The target is an SseB protein N-terminal domain-containing protein from Eubacteriales, and the binder is a 123-residue nanobody. The site combines an exposed strand edge with neighboring hydrophobic and basic side chains.

Target sequence: METNEKKAFLEELQKAPEIYVIMSVCTKMPYVYCEPESYDDQVFLFHKEEDAKKLAEDYKQQENPVVAVKLENKQFLGFYSSLFMMGVNGLNVDFGTENAQSIQLTDLVRRPDYSKLPEGKVKVENPELQLTTIYYMQEIRRKPGIGQQPRFREMEEEMITHFREGTFIVPVQTADKENGEKESKVPFMKMKNGDVYQPIFTDMPEFFKFCRDGQFRAAVIPYAKLNSVILKQAKGVIMNPFGVRLILNKGQF

Starting nanobody: QVQLQESGGGLVQAGGSLRVSCAASGRGWNKLPTAWFRQAPGKEREFLAAMFSDDIMLYGDSVRGRFTISRDYAKNSVDLQLDGLRPEDTAVYYCAAPYDFSMEILGSQLSYWGQGTQVTVSS

All structures and outcomes here are computed predictions, not laboratory measurements. Numbering is sequential along each chain and follows no antibody scheme.

Initially, CDR2 residues Met57 and Tyr59 form backbone hydrogen bonds with target Lys190 and Phe188. Binder Phe52, Ile56 and Leu58 cover target Met189, Met191, Phe210 and Phe242, while binder Asp54 forms a salt bridge with target Arg245. Framework Arg45 and Phe47 hydrogen-bond to target Gln215, and CDR3 Phe101 rests on target Met23. Each round modifies the incumbent, the best design so far.

## Round 1: Positions 104, 107 and 108

The predicted interface for E104S+G107P+S108G is likely better than that of the starting design, and all three substitutions carry forward.

In CDR3, Glu104 has no stable partner, whereas Ser104 grazes target Lys209 and Phe242. Binder Gly108 gives up serine's marginal contact with Lys209, and position 107 stays unengaged. These contacts explain little; proline and glycine may instead favor a more suitable loop shape.

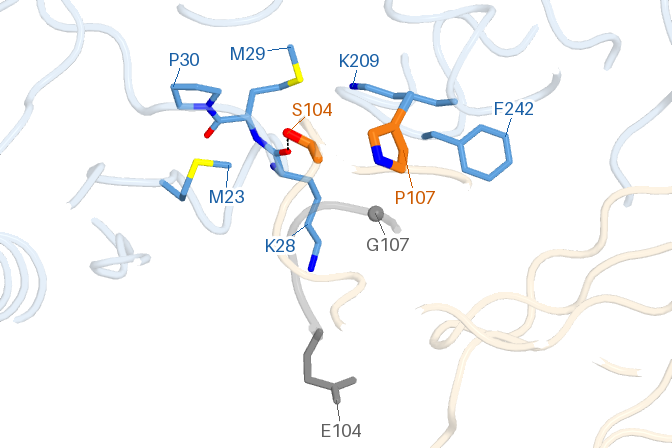
E104S+G107P near target Lys209 and Phe242, with the old binder laid onto the new pose, old side chains in gray, new ones in orange and target residues in blue. Dashes in these pictures mark polar contacts in a single prediction; a bond that most other predictions lack is treated as absent in the text.

## Round 2: Positions 56 and 59

If I56L+Y59N is made, predicted binding drops sharply, and the incumbent stands.

Binder Leu56 keeps isoleucine's contacts with target Met191 and Arg245 and adds Met189 and Ile238. Binder Asn59, however, loses both tyrosine's packing and its backbone bond with target Phe188. The pose shifts, and the framework bonds to target Gln215 disappear. Disrupted strand pairing is a plausible cause, although neither substitution is tested alone.

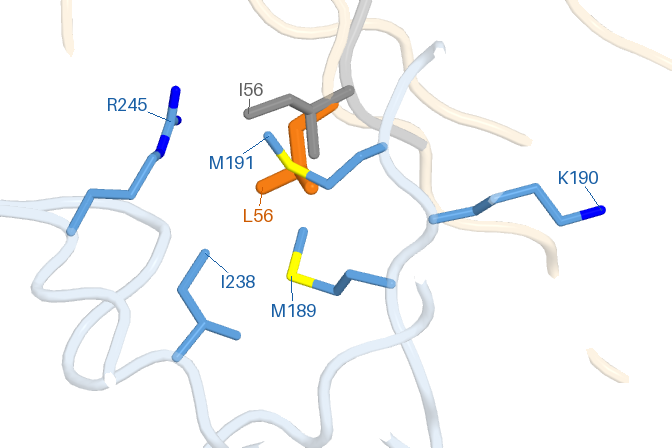
I56L among target Met189, Met191, Ile238 and Arg245.

## Round 3: Position 52 and CDR3

When introduced into the incumbent, F52I+S102K+S104Y+P107S severely impairs modelled binding and is discarded.

Binder Phe52 spans target Met189 and Phe242, but Ile52 reaches only Phe242, and the nearby salt bridge to target Arg245 is lost. In CDR3, previously almost unengaged at these positions, Lys102 meets target Val69, Tyr104 lies against target Phe242, and Ser107 brushes the helix around target Lys209. These additions apparently cannot offset the disturbance in CDR2.

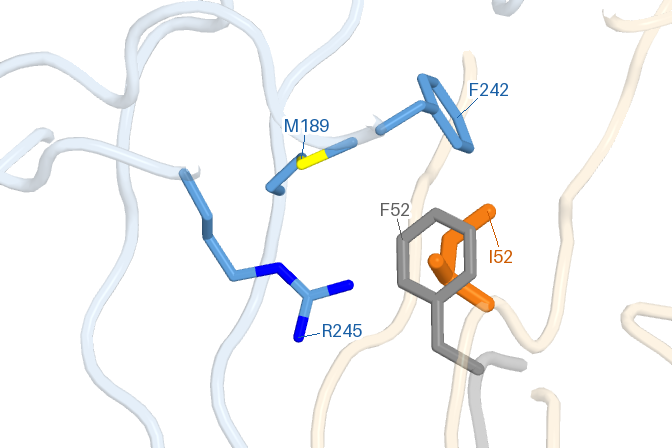
F52I beside target Met189, Phe242 and Arg245.

## Round 4: Positions 55, 57, 105 and 106

Applied to this binder, D55G+M57T+I105L+L106F is predicted to be strongly detrimental, so the incumbent remains.

Binder Thr57 preserves the backbone bond to target Lys190 but lacks methionine's packing against it. Binder Gly55, like aspartate, only grazes target Lys192, and Leu105 loses a faint contact with target Lys209. Previously unengaged, binder position 106 now sets a phenylalanine against target Phe210, Cys211, Gln215 and Phe216. Framework Phe47 loses its bond to Gln215, suggesting that the new ring competes for that space.

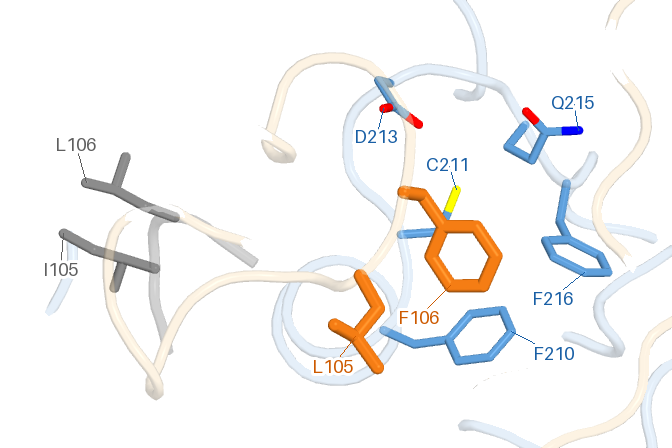
I105L+L106F near target Phe210, Gln215 and Phe216, with the old binder laid onto the new pose.

## Round 5: Along CDR2

With D54W+I56Q+M57Y+Y59V in place, the binder is expected to underperform the incumbent by a wide margin, and the set is dropped.

No reliable pose emerges, so the new contacts are unknown. Tryptophan cannot reproduce the salt bridge from binder Asp54 to target Arg245, and glutamine puts a polar group where binder Ile56 covers target Met191. Both strand-pairing residues change too, leaving the cause unresolved.

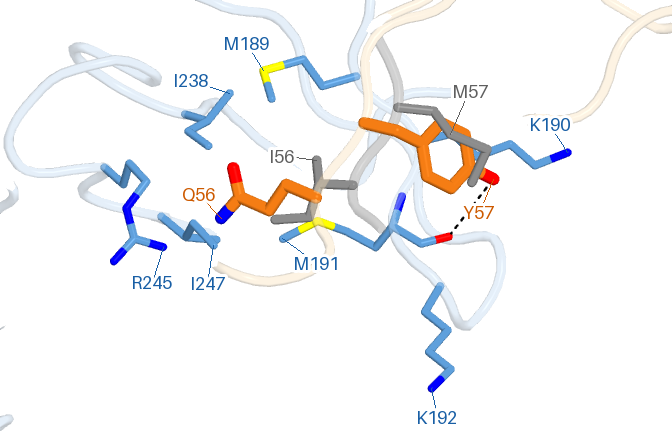
I56Q+M57Y with target Lys190, Met191 and Arg245.

## Round 6: CDR2 and position 105

The modelled interface for F52M+D54W+D55W+I105A is likely far worse than that of the incumbent, which is retained.

This variant also cannot be placed with confidence. It removes the ring that covers target Met189 and Phe242 and the charge that pairs with target Arg245. Binder Asp55 and Ile105 have only marginal contacts to lose, although adjacent tryptophans may be hard to accommodate in CDR2.

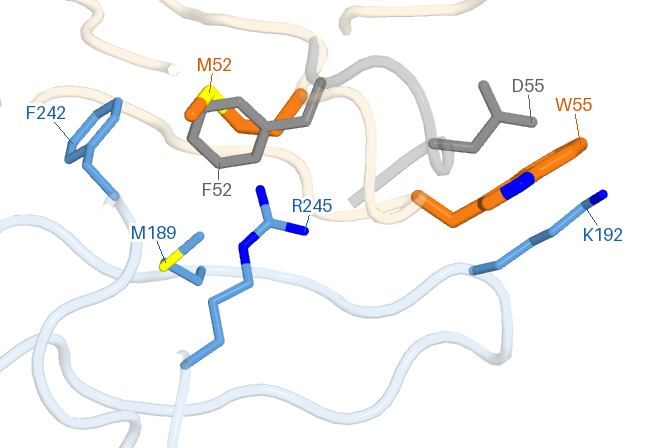
F52M+D55W laid onto the earlier design's pose, near target Met189, Lys192 and Phe242.

## Round 7: All three CDRs

If P33L+D55G+F101L+S102Y is made, predicted binding goes up, and this variant becomes the incumbent.

Three binder positions without stable partners in the previous incumbent now engage. Leu33 meets target Phe242, Leu101 lies against target Met23 and Lys28, and Tyr102 also covers Met23. Binder Gly55 remains peripheral. The added nonpolar packing plausibly outweighs the lost bond between framework Arg45 and target Gln215, but no single substitution can be credited.

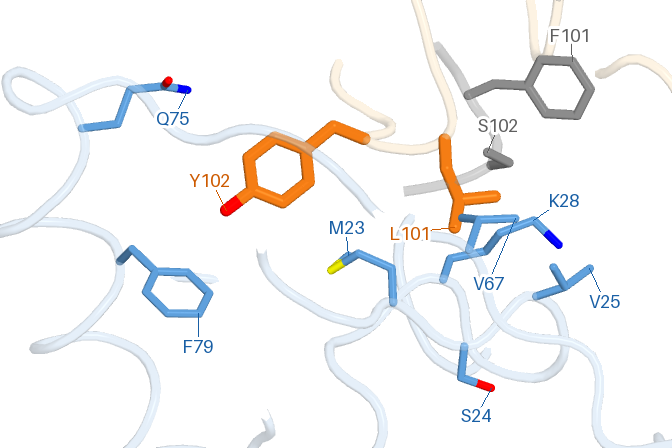
F101L+S102Y near target Met23 and Lys28, with the old binder laid onto the new pose.

## Round 8: Positions 33, 52 and 59

When introduced, L33I+F52Y+Y59D has essentially no effect on predicted binding and is not adopted.

Binder Ile33 covers target Phe242 as leucine does. Binder Tyr52 retains packing with target Met189 and Arg245, trading contact with Phe242 for a hydrogen bond to the backbone of target Pro241. Binder Asp59 keeps both the backbone bond and the packing with target Phe188, suggesting that strand pairing here does not require an aromatic side chain.

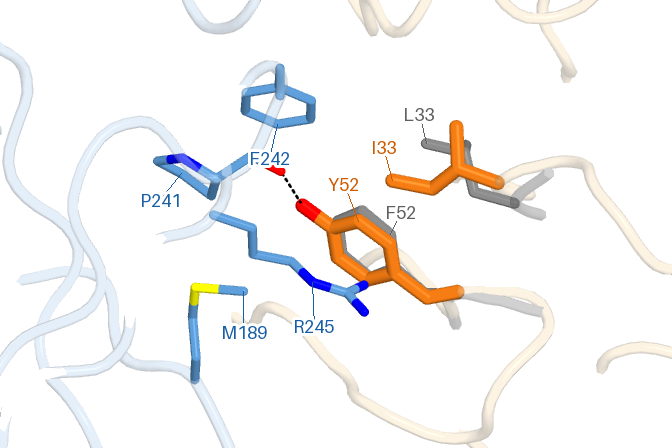
L33I+F52Y with target Met189, Pro241, Phe242 and Arg245.

## Round 9: Positions 52, 54 and 58

Applied to the incumbent, F52I+D54S+L58V is predicted to be highly detrimental to binding and is set aside.

All three side chains shrink. Binder Ile52 keeps target Phe242 but releases Met189 and Arg245, and neutral Ser54 replaces the salt bridge with a glancing contact. Binder Val58 retains target Met189 without reaching Phe210 or Phe242. The pairing of binder Tyr59 with target Phe188 also disappears, so the original side chains probably help seat the whole strand.

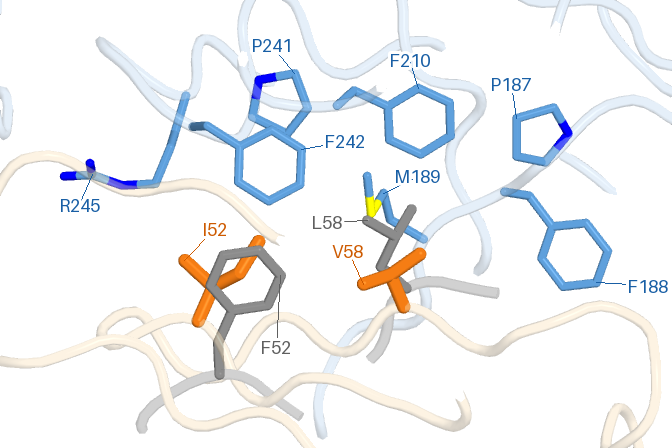
F52I+L58V near target Met189, Phe210 and Phe242.

## Round 10: Positions 55, 59, 104 and 105

With G55R+Y59V+S104T+I105S in place, the binder is predicted to fall far short of the incumbent, which stays.

There is no dependable pose to inspect. In the incumbent, Ser104 and Ile105 hydrogen-bond to the backbone of target Lys209, and Ile105 covers target Phe210 and Phe242. Serine would offer those rings little nonpolar surface. Binder Arg55 might also be repelled by target Lys190 and Lys192, while Val59 alters the partner of target Phe188.

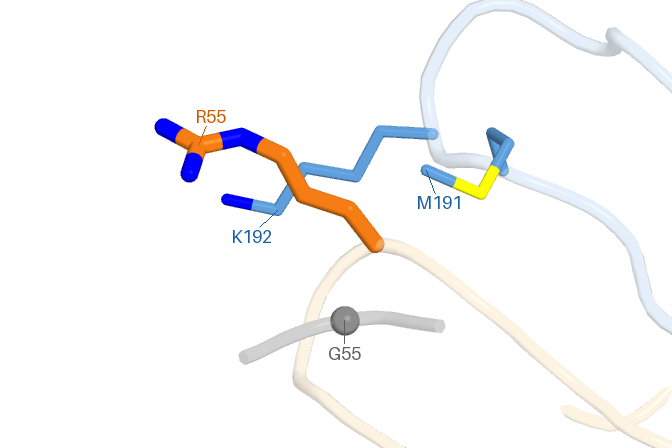
G55R laid onto the earlier design's pose, beside target Met191 and Lys192.

## Round 11: Positions 105 and 106

The computed interface for I105L+L106G is likely better than that of the incumbent, and both substitutions are kept.

Binder Leu105 lies against target Lys209 and Phe242, without isoleucine's backbone bond or its contact with target Phe210. Binder Gly106 surrenders leucine's packing with target Phe208, Cys211 and Arg212. Contacts shift along CDR3: Tyr102 gains target Lys28, Val67 and Val69, while binder Leu101 and Met103 release Lys28. Glycine's flexibility may let the loop settle differently, though the pair is not separated.

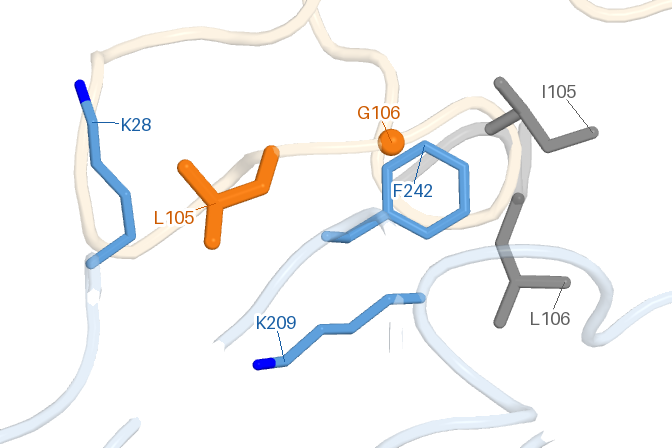
I105L+L106G near target Lys28, Lys209 and Phe242, with the old binder laid onto the new pose.

## Round 12: Positions 59 and 108

If Y59F+G108I is made, expected binding goes down, and neither substitution carries forward.

Binder Phe59 preserves tyrosine's interactions with target Phe188. Binder Gly108 forms backbone bonds with target Lys209 and Phe210, which Ile108 exchanges for packing against Lys209 and Phe242. Binder Met103 also leaves target Met23, Leu71 and Phe79. The contacts point toward position 108, where a branched side chain may prevent close backbone approach.

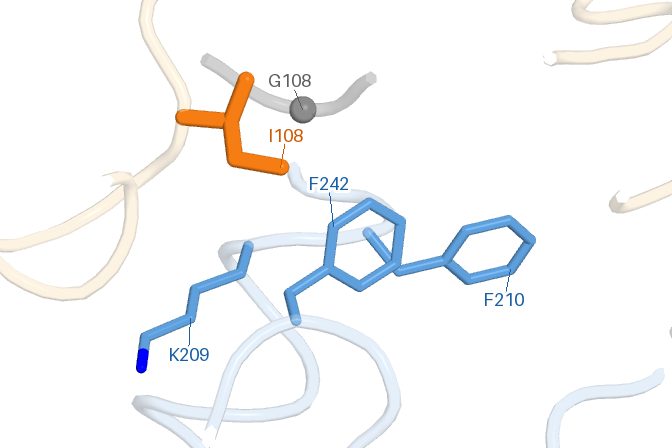
G108I near target Lys209, Phe210 and Phe242, with the old binder laid onto the new pose.

## Round 13: Positions 52, 107 and 108

When introduced into this binder, F52L+P107Y+G108Y greatly impairs predicted binding and is rejected.

Binder Leu52, like isoleucine earlier, retains only target Phe242. Binder Pro107 sits against target Phe210 and Phe242, whereas Tyr107 contacts target Gly78 instead. Binder Tyr108 touches target Lys209 but lacks glycine's backbone bonds. A poorer fit in both loops probably contributes.

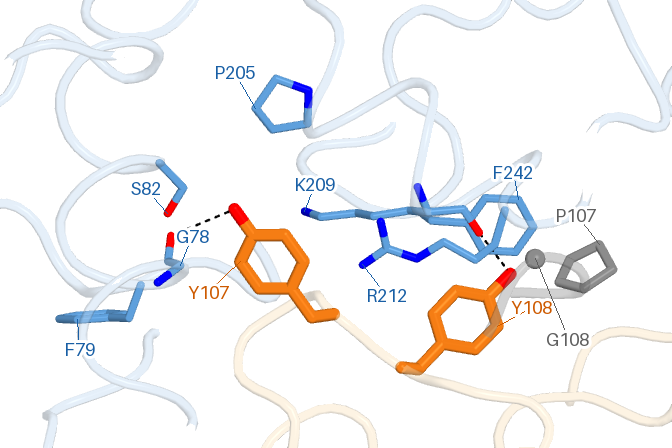
P107Y+G108Y near target Gly78, Lys209 and Phe242, with the old binder laid onto the new pose.

## Round 14: Positions 54 and 106

Applied to the incumbent, D54I+G106P is predicted to be very harmful to binding and is not kept.

The variant's placement is too uncertain to assign contacts. Binder Ile54 removes the charge that pairs with target Arg245, while Pro106 restricts the backbone where glycine skims target Lys209 and Phe242. Either change could be responsible.

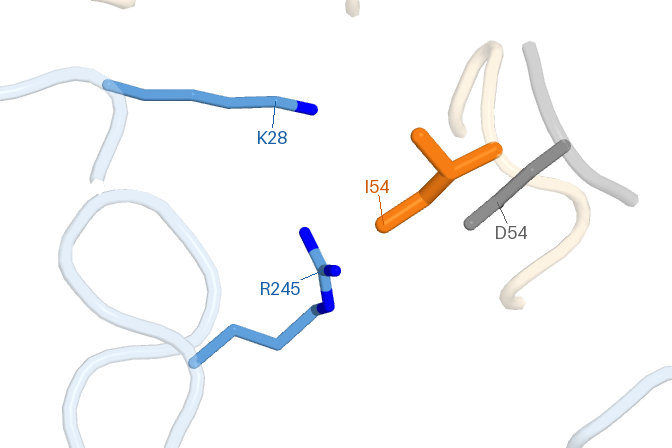
D54I with target Lys28 and Arg245.

## The resulting design and what the predictions favor

The best design is that of round 11, with predicted binding far better than at the start. It carries P33L+D55G+F101L+S102Y+E104S+I105L+L106G+G107P+S108G.

Final nanobody: QVQLQESGGGLVQAGGSLRVSCAASGRGWNKLLTAWFRQAPGKEREFLAAMFSDGIMLYGDSVRGRFTISRDYAKNSVDLQLDGLRPEDTAVYYCAAPYDLYMSLGPGQLSYWGQGTQVTVSS

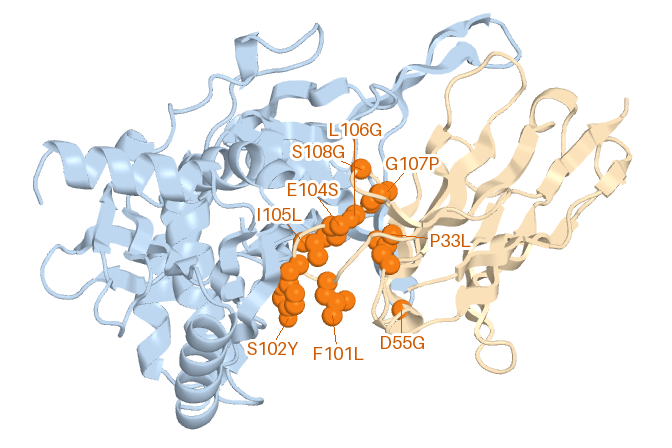
The whole final complex, with the target in pale blue, the binder in pale orange and side chains that differ from the start as orange spheres.

The predictions favor a CDR2 whose residues 57 and 59 pair through their backbones with target Lys190 and Phe188. Around that pairing, they favor an aromatic ring at binder position 52, aspartate at 54 opposite target Arg245, and hydrophobic Ile56 and Leu58 over the target's methionines. Framework Phe47 adds a bond to target Gln215.

Elsewhere, binder Leu33, Leu105 and Pro107 supply nonpolar surface around target Phe242, while binder Tyr102 and Met103 cover the hydrophobic patch around target Met23 and Val69. Glycine is favored at binder positions 106 and 108, probably because it lets CDR3 bring its backbone against target Lys209 and Phe210.

The predictions argue against nonaromatic residues at binder position 52, loss of the acid at 54, and bulky side chains at 106 to 108. Because every substitution is tested in combination, these positional preferences remain inferences.